A methionine at the very start of the chain marks this site on acetone carboxylase from Actinomycetes, here possibly a single domain of the enzyme. The binder is a nanobody, and both chains are numbered sequentially. Every structure and binding effect described here is computed, not measured.

Target sequence: MTELICSAKGCRSAADWALRWNNPRLHTPDRRKTWLACDSHRQHLEHFLGARSFLRETIPVADLTADD

Starting nanobody: QVQLVESGGGLVQAGGSLRLSCAASGFTISKGLMRWYRQAPGKEREWVAAINGRRSRTYYADSVKGRFTISRDNAKNTVYLQMNSLKPEDTAVYYCNVVLLDYDGYLYFYWGQGTQVTVSA

In silico complex, binder last:
């Protein structure tokens, strides 16, 4: 298990946001992988995933549930 | 194997205080998003508080802000919920929960069995 910190390279800040994503070439539409973001890197990571059409949702980490 | 065991529940008068404990085993609590939920009879389970990261970033539901404090003791691998200024509306079974992230980016969720808190008028 890995620490729940920001996924940006070299960042060690606690994450406030969860970026739920999949690669449609590799994953079924229901598959969800999770990247984490601090406030400073949220937009950067969203743009990275969004430019590739991988991003499905962004939610606060406190709102993470098993049904998502 | 991951286990969470809650304790510290009981009967308390309105305006009183109570501290809940969640003893964790099978993982290091600083590597998880540790959360408290509660469920009153006939209601949906609702989120109460969370603590994340090695610097203990904390989060609270609006209904408990200023009254409840989440904390942890990494040496005891235990999370706490200090509940002050308790109201009858806080009566519920309180559950400890953890969200873990694996190296492949998948989330795992684990629950304790709960501890009853009853606040009398």
């Amino acid at each position: 298990m890995t620490e729940l910190i920001c996924s940006a390279k070299g960042c060690r800040s606690a994450a406030d946001w969860a970026l739920r994503w999949n690669n449609p070439r590799l994953h079924t539409p229901d598959r969800r992988k999770t990247w984490l973001a601090c406030d400073s890197h949220r937009q950067h990571l969203e743009h990275f995933l969004g430019a590739r059409s991988f991003l499905r949702e962004t939610i606060p980490v406190a709102d993470l549930t098993a049904d998502d | 194997q991951v286990q969470l065991v809650e304790s510290g529940g009981g009967l308390v008068q309105a305006g009183g205080s109570l501290r809940l404990s969640c003893a964790a085993s099978g993982f290091t609590i600083s590597k998880g998003l540790m959360r408290w939920y509660r469920q009153a009879p006939g209601k949906e389970r609702e989120w109460v508080a969370a603590i994340n990261g090695r610097r203990s970033r904390t989060y609270y539901a609006d209904s408990v802000k200023g009254r409840f404090t989440i904390s942890r003791d990494n040496a005891k691998n235990t999370v706490y919920l200090q509940m002050n200024s308790l109201k009858p509306e806080d009566t519920a079974v309180y559950y400890c929960n953890v969200v873990l992230l694996d190296y492949d980016g998948y989330l795992y969720f684990y629950w304790g069995q709960g501890t009853q808190v009853t606040v009398s008028a």

Each round mutates the baseline, the best nanobody so far, and is compared with it.

## Round 1: positions 33, 54 and 100

Problem: What do L33S in CDR1, R54F in CDR2 and L100I in CDR3 do together?

Solution: The design ranks far lower and is discarded. It has no reliable pose. Relieving the like-charge pairing with target R12 may not make up for disturbing the leucines on target V61 and M1.

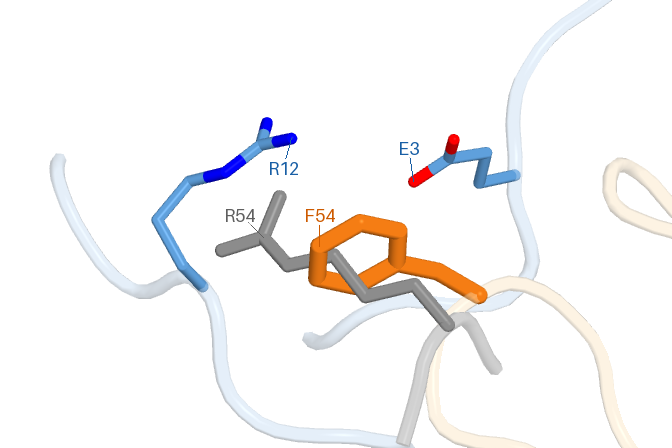
R54F near target E3 and R12, with the old side chain gray, the new one orange and target residues blue. The close-ups each come from a single predicted structure, whose polar contacts are dashed; the description keeps to bonds found in a majority of the models.

## Round 2: position 31

Problem: How does K31F in CDR1 fare?

Solution: Predicted affinity holds level, so the baseline stays. The ring rests on target M1, T2 and E3, which lysine only grazes, but the added contact brings no evident benefit.

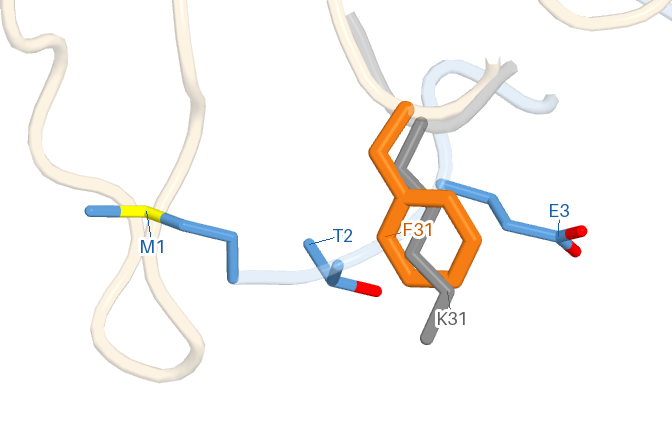
K31F with target M1, T2 and E3.

## Round 3: positions 103 and 107

Problem: What follows from Y103H and L107I in CDR3?

Solution: Predicted binding is weaker, and neither is kept. H103 retains target T2 but loses M1, while I107 retains target T34 but loses L64. Either loss of nonpolar contact could be responsible.

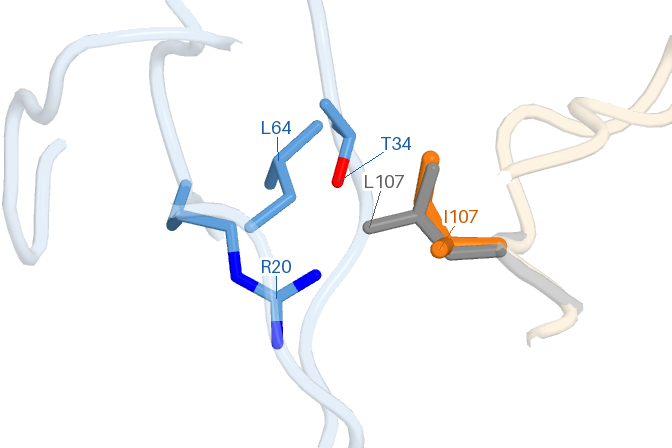
L107I with target R20, T34 and L64.

## Round 4: positions 32, 33 and 107

Problem: What happens with G32N and L33N in CDR1, plus L107W?

Solution: The trio is far inferior by the score and is dropped. No convincing complex emerges. Asparagine replaces a greasy contact with target V61, and tryptophan may crowd target T34 and L64, but the effects cannot be separated.

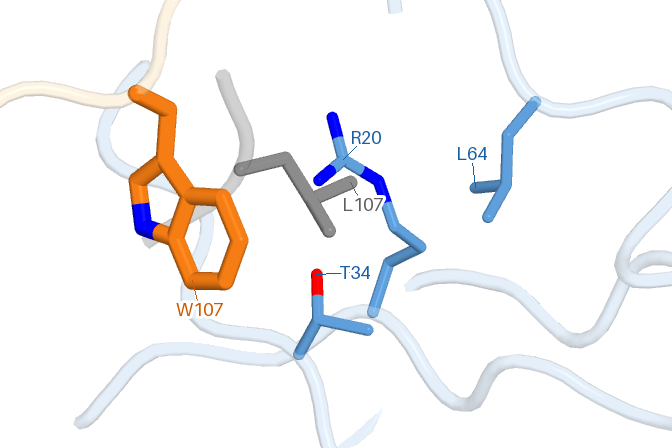
L107W, laid onto the earlier design's pose, with target R20, T34 and L64.

## Round 5: positions 31, 52 and 106

Problem: How do K31F, N52L in CDR2 and Y106E in CDR3 combine?

Solution: They are predicted to stabilize the complex and become the baseline. F31 lies against target T2 and E3. L52 trades hydrogen bonds to the backbone of target L4 and A15 for nonpolar packing on L4 and V61. E106 forms a salt bridge with target R31, where tyrosine packed and hydrogen-bonded. Since K31F alone changes little, the other two probably matter more.

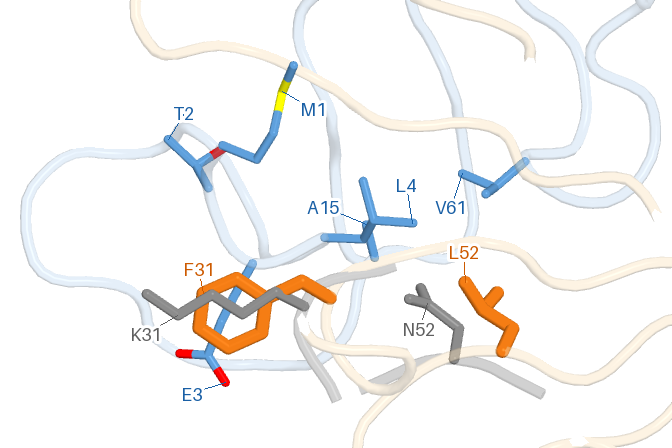
K31F and N52L with target M1 through L4, A15 and V61.

## Round 6: position 104

Problem: What does D104T in CDR3 change?

Solution: The rank barely moves, and D104 stays. Threonine preserves the backbone hydrogen bond to target K33 and adds another bond to it, suggesting that a negative charge is dispensable here.

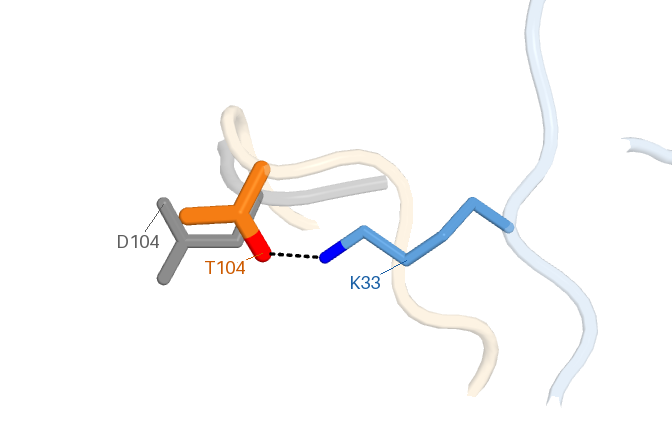
D104T with target K33.

## Round 7: position 101

Problem: What is the effect of L101I in CDR3?

Solution: Predicted binding is about as strong, leaving the baseline in place. Both isomers pair with the backbone of target T2 and touch L4 and L36. Isoleucine also reaches T34, to no apparent advantage.

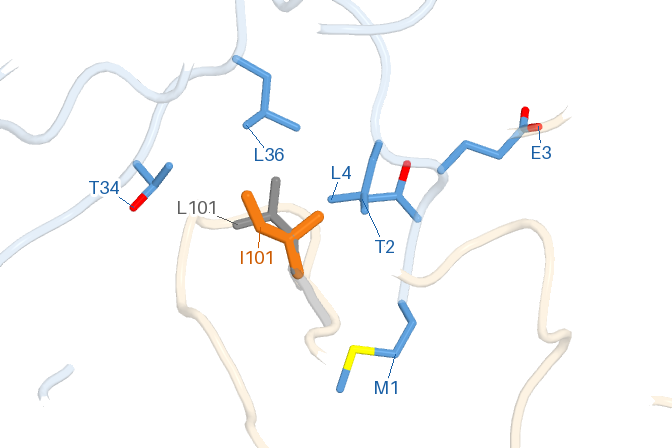
L101I with target M1 through L4, T34 and L36.

## Round 8: position 35

Problem: How does the complex respond to R35Y in CDR1?

Solution: Predicted affinity falls sharply, so R35 stays. Tyrosine keeps the hydrogen bond to the target L64 backbone, adds one to A62 and packs on L64 and T65. However, binder L52 leaves target L4 and V61, so the ring may disturb the neighboring fit.

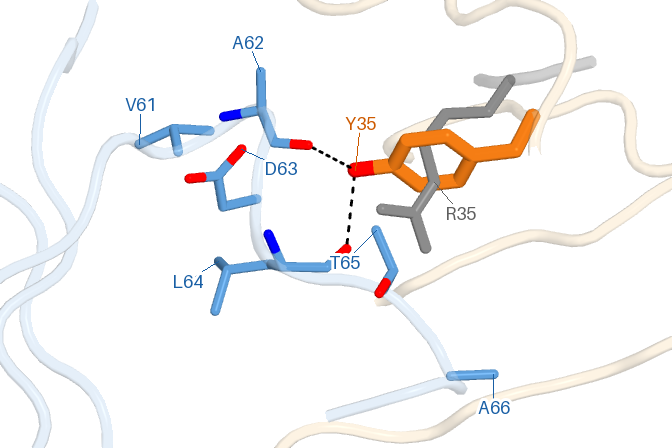
R35Y with target V61 through A66.

## Round 9: position 105

Problem: What comes of G105H in CDR3?

Solution: The design ranks about the same and is set aside. Histidine maintains glycine's backbone pairing with target T34 and leans on target K33 and W35. There seems to be room for a side chain, but little reward.

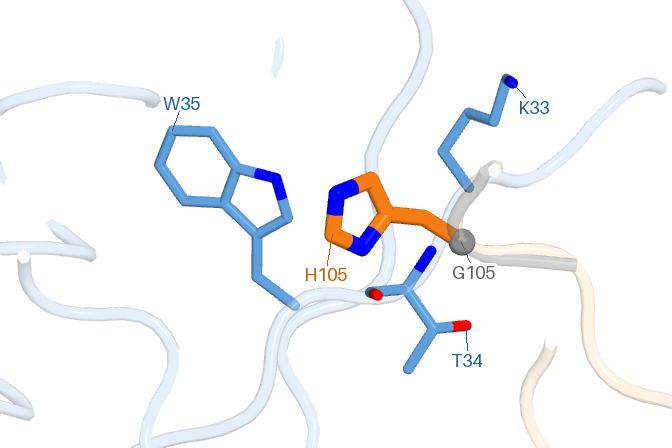
G105H with target K33, T34 and W35.

## Round 10: position 100

Problem: Where does L100D leave the design?

Solution: It ranks far lower, and L100 remains. The variant has no dependable placement on the target. Leucine covers target M1, and a short, charged side chain is probably a poor partner for that nonpolar residue.

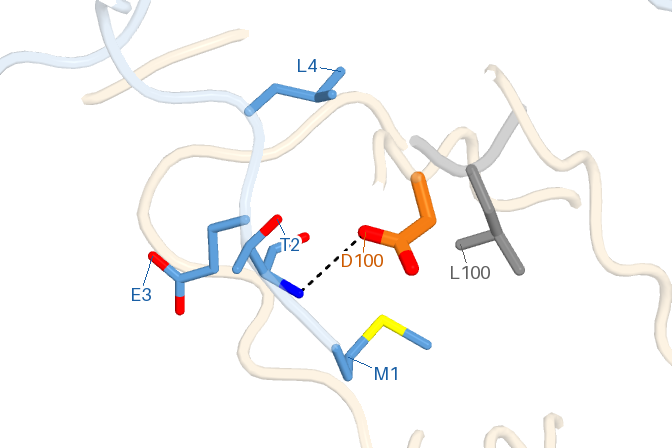
L100D with target M1 through L4.

## Round 11: positions 99 and 101

Problem: What do V99T and L101I in CDR3 do as a pair?

Solution: Predicted affinity rises, and both join the baseline. Valine packs on target L64, whereas the similarly shaped threonine hydrogen-bonds to its backbone. I101 touches target T34 and L36, giving up L4. The neutral result for L101I alone points to the new hydroxyl, though the two may cooperate.

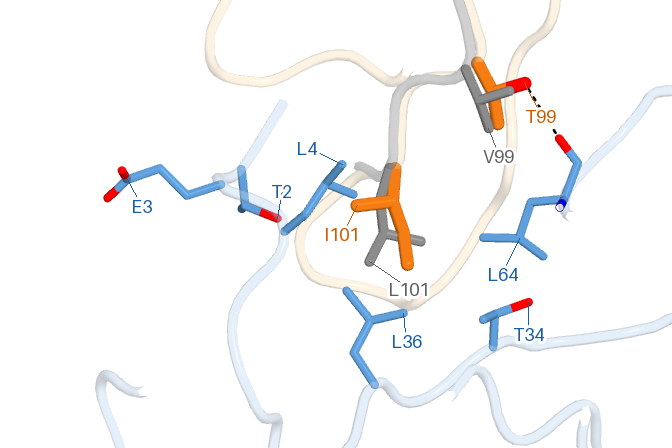
L101I and V99T with target T2, E3, L4, T34, L36 and L64.

## Round 12: positions 31, 52 and 106

Problem: What results from F31K, L52R and E106Y?

Solution: The set is predicted to destabilize the complex greatly and is rejected. Binder K31 keeps the ring's contacts. R52 gains backbone hydrogen bonds and a salt bridge to target D16, while Y106 forfeits the bridge to target R31. Burying arginine where leucine met target L4 may cost more than its new bonds repay.

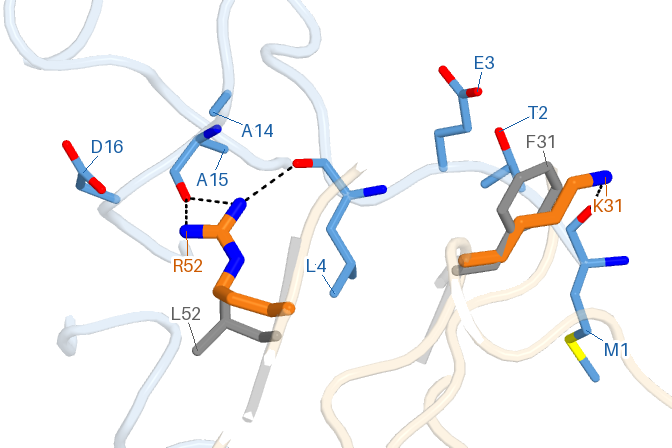
L52R and F31K with target M1 through L4, A14, A15 and D16.

## Round 13: positions 31, 101 and 106

Problem: How do F31K, I101L and E106Y fare together?

Solution: The result is inferior by the score, so the baseline stands. Binder K31 loses target T2, L101 shifts from target T34 to L4, and T99 loses its hydrogen bond. Y106 again gives up the salt bridge to target R31, a likely cause because single swaps at the other two positions make little difference.

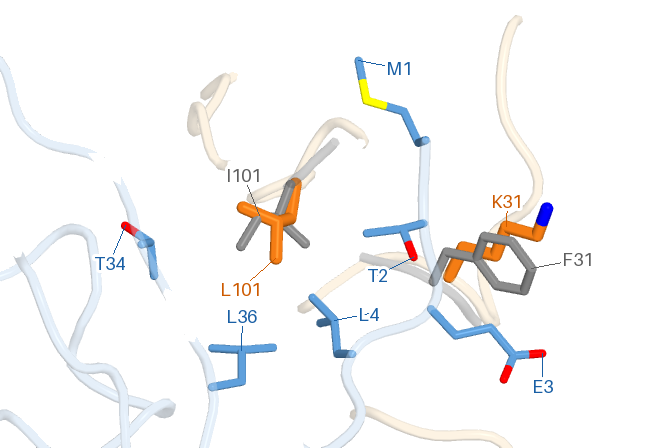
I101L and F31K with target M1 through L4, T34 and L36.

## Round 14: positions 55 and 108

Problem: What about R55E in CDR2 with Y108H in CDR3?

Solution: Predicted affinity is essentially unchanged, and neither carries forward. Position 55 goes from no stable contact to brushing target A14. Histidine packs on target M1 as tyrosine does, so either ring seems to serve.

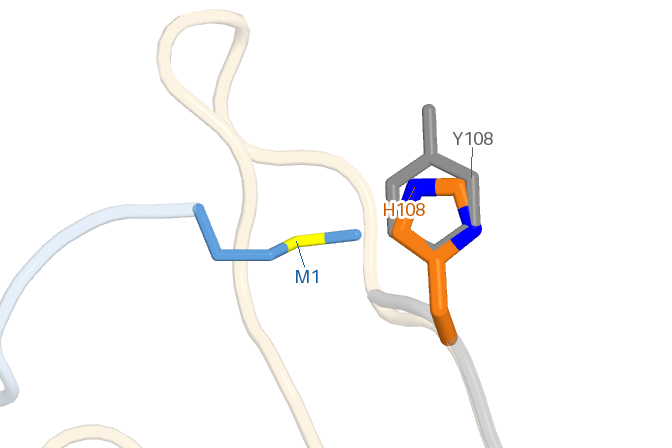
Y108H with target M1.

## Round 15: positions 100, 101 and 105

Problem: What do L100Y, I101A and G105E do to CDR3?

Solution: The design ranks much lower and is abandoned. Its pose is unresolved. Tyrosine may fit poorly against target M1, and alanine is probably too short to cover target T34 and L36. Glutamate's effect at the T34 backbone pairing is unknown.

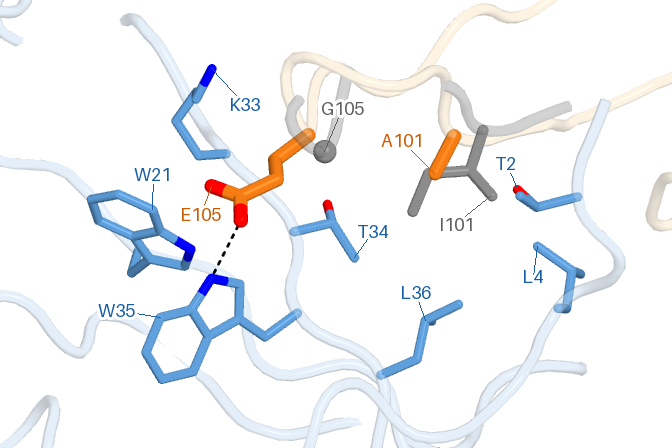
I101A and G105E with target T2, L4, W21 and K33 through L36.

## Round 16: position 110

Problem: What follows from Y110G in CDR3?

Solution: Predicted binding is stronger, making this the baseline. Neither residue steadily touches the target, so the effect is presumably indirect. Binder R35 gains a hydrogen bond to the target T65 backbone and, with binder Y37, packs on A66, while some contacts with target L64 disappear. Glycine may let the loop settle differently.

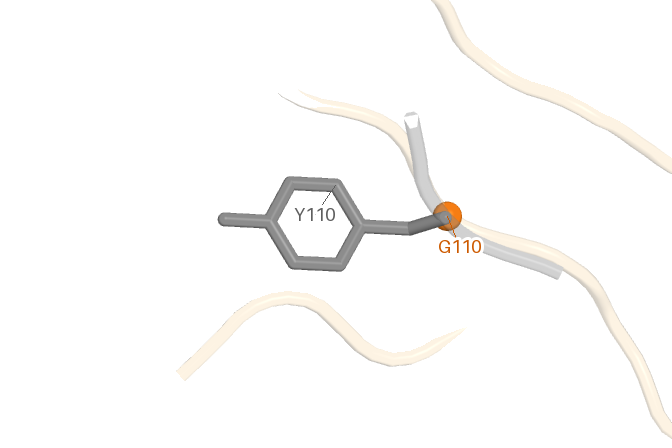
Y110G, with no target residue close enough to draw.

## Round 17: position 97

Problem: How does N97Q in CDR3 compare?

Solution: It is level by the score, so N97 stays. Both amides pack on target A66 and hydrogen-bond to its backbone, apparently regardless of length.

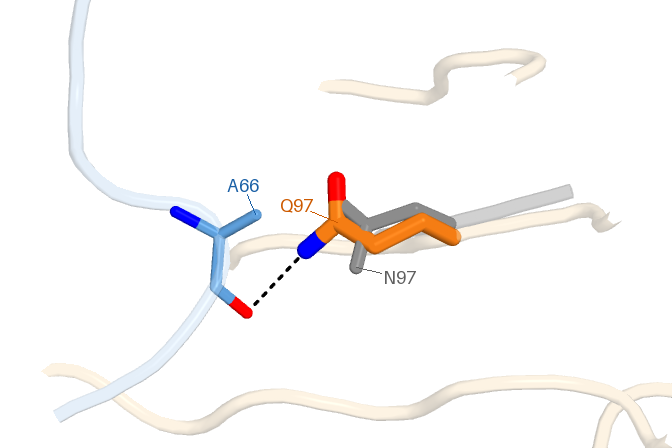
N97Q with target A66.

## Round 18: positions 105 and 107

Problem: What do G105S and L107T bring?

Solution: Predicted affinity drops steeply, and both are discarded. Serine keeps the pairing with target T34 and touches target K33. Threonine loses leucine's light contact with target L64 and T65, and binder R35 and N97 lose hydrogen bonds to target T65 and A66. Since position 105 tolerates histidine, L107T is the likelier cause.

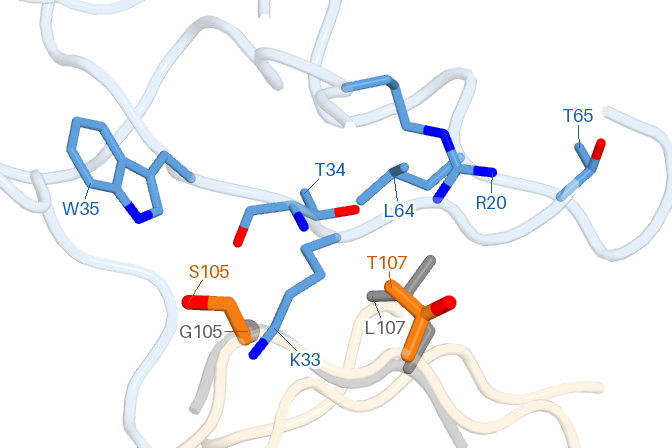
G105S and L107T with target R20, K33, T34, W35, L64 and T65.

## Round 19: positions 57, 104 and 107

Problem: What happens with R57Y in CDR2, D104E and L107K?

Solution: The combination ranks far lower and is not adopted. No trustworthy pose is found. Tyrosine cannot reproduce the salt bridge to target D16, and lysine may put positive charge near target R20. D104E, whose position bonds through the backbone, seems the mildest change.

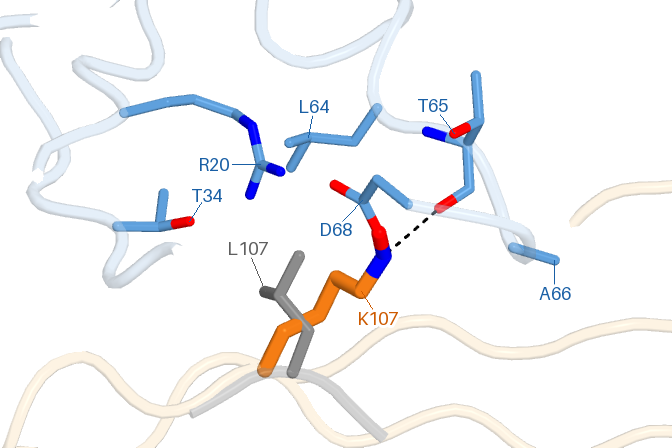
L107K with target R20, T34, L64, T65, A66 and D68.

## The resulting design

The best design comes from round 16 and carries K31F, N52L, V99T, L101I, Y106E and Y110G. It ranks far higher than the start, with a confidently predicted interface.

Final nanobody: QVQLVESGGGLVQAGGSLRLSCAASGFTISFGLMRWYRQAPGKEREWVAAILGRRSRTYYADSVKGRFTISRDNAKNTVYLQMNSLKPEDTAVYYCNVTLIDYDGELYFGWGQGTQVTVSA

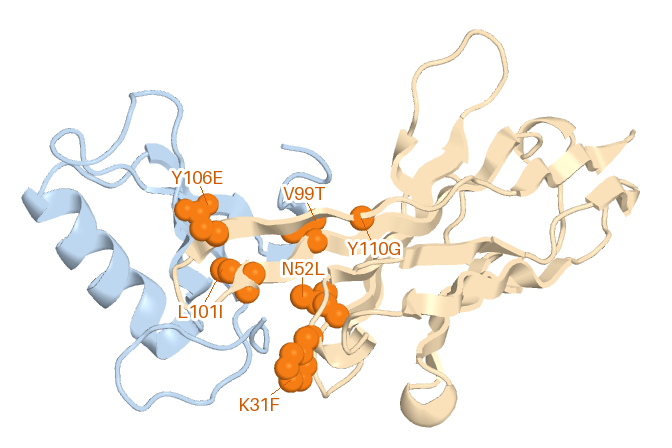
The final complex, with the target pale blue, the binder pale orange and mutated side chains as orange spheres.

## What this target wants

The predictions favor a CDR3 that pairs with the backbone of target T2 and T34 through positions 101 and 105. Around it they favor nonpolar cover: L100 and a ring at 108 on target M1, leucine or isoleucine at 101 on target L36, and L52 on target L4 and V61.

Along target A62 to A66, they favor hydrogen-bond donors to the backbone, namely R35, T99 and an amide at 97, apparently helped by glycine at 110. Binder F109 and W111 cover the target's tail. The modelled salt bridges join binder E106 to target R31 and K33, binder R57 to target D16, and binder R45 to target D67.

The clearest changes to avoid are L100D and R35Y. Replacing binder L33 or L107, or placing arginine at 52, also accompanies lower ranks, though only in combinations. Extra contacts at binder positions 31, 104 and 105 bring no predicted gain on their own.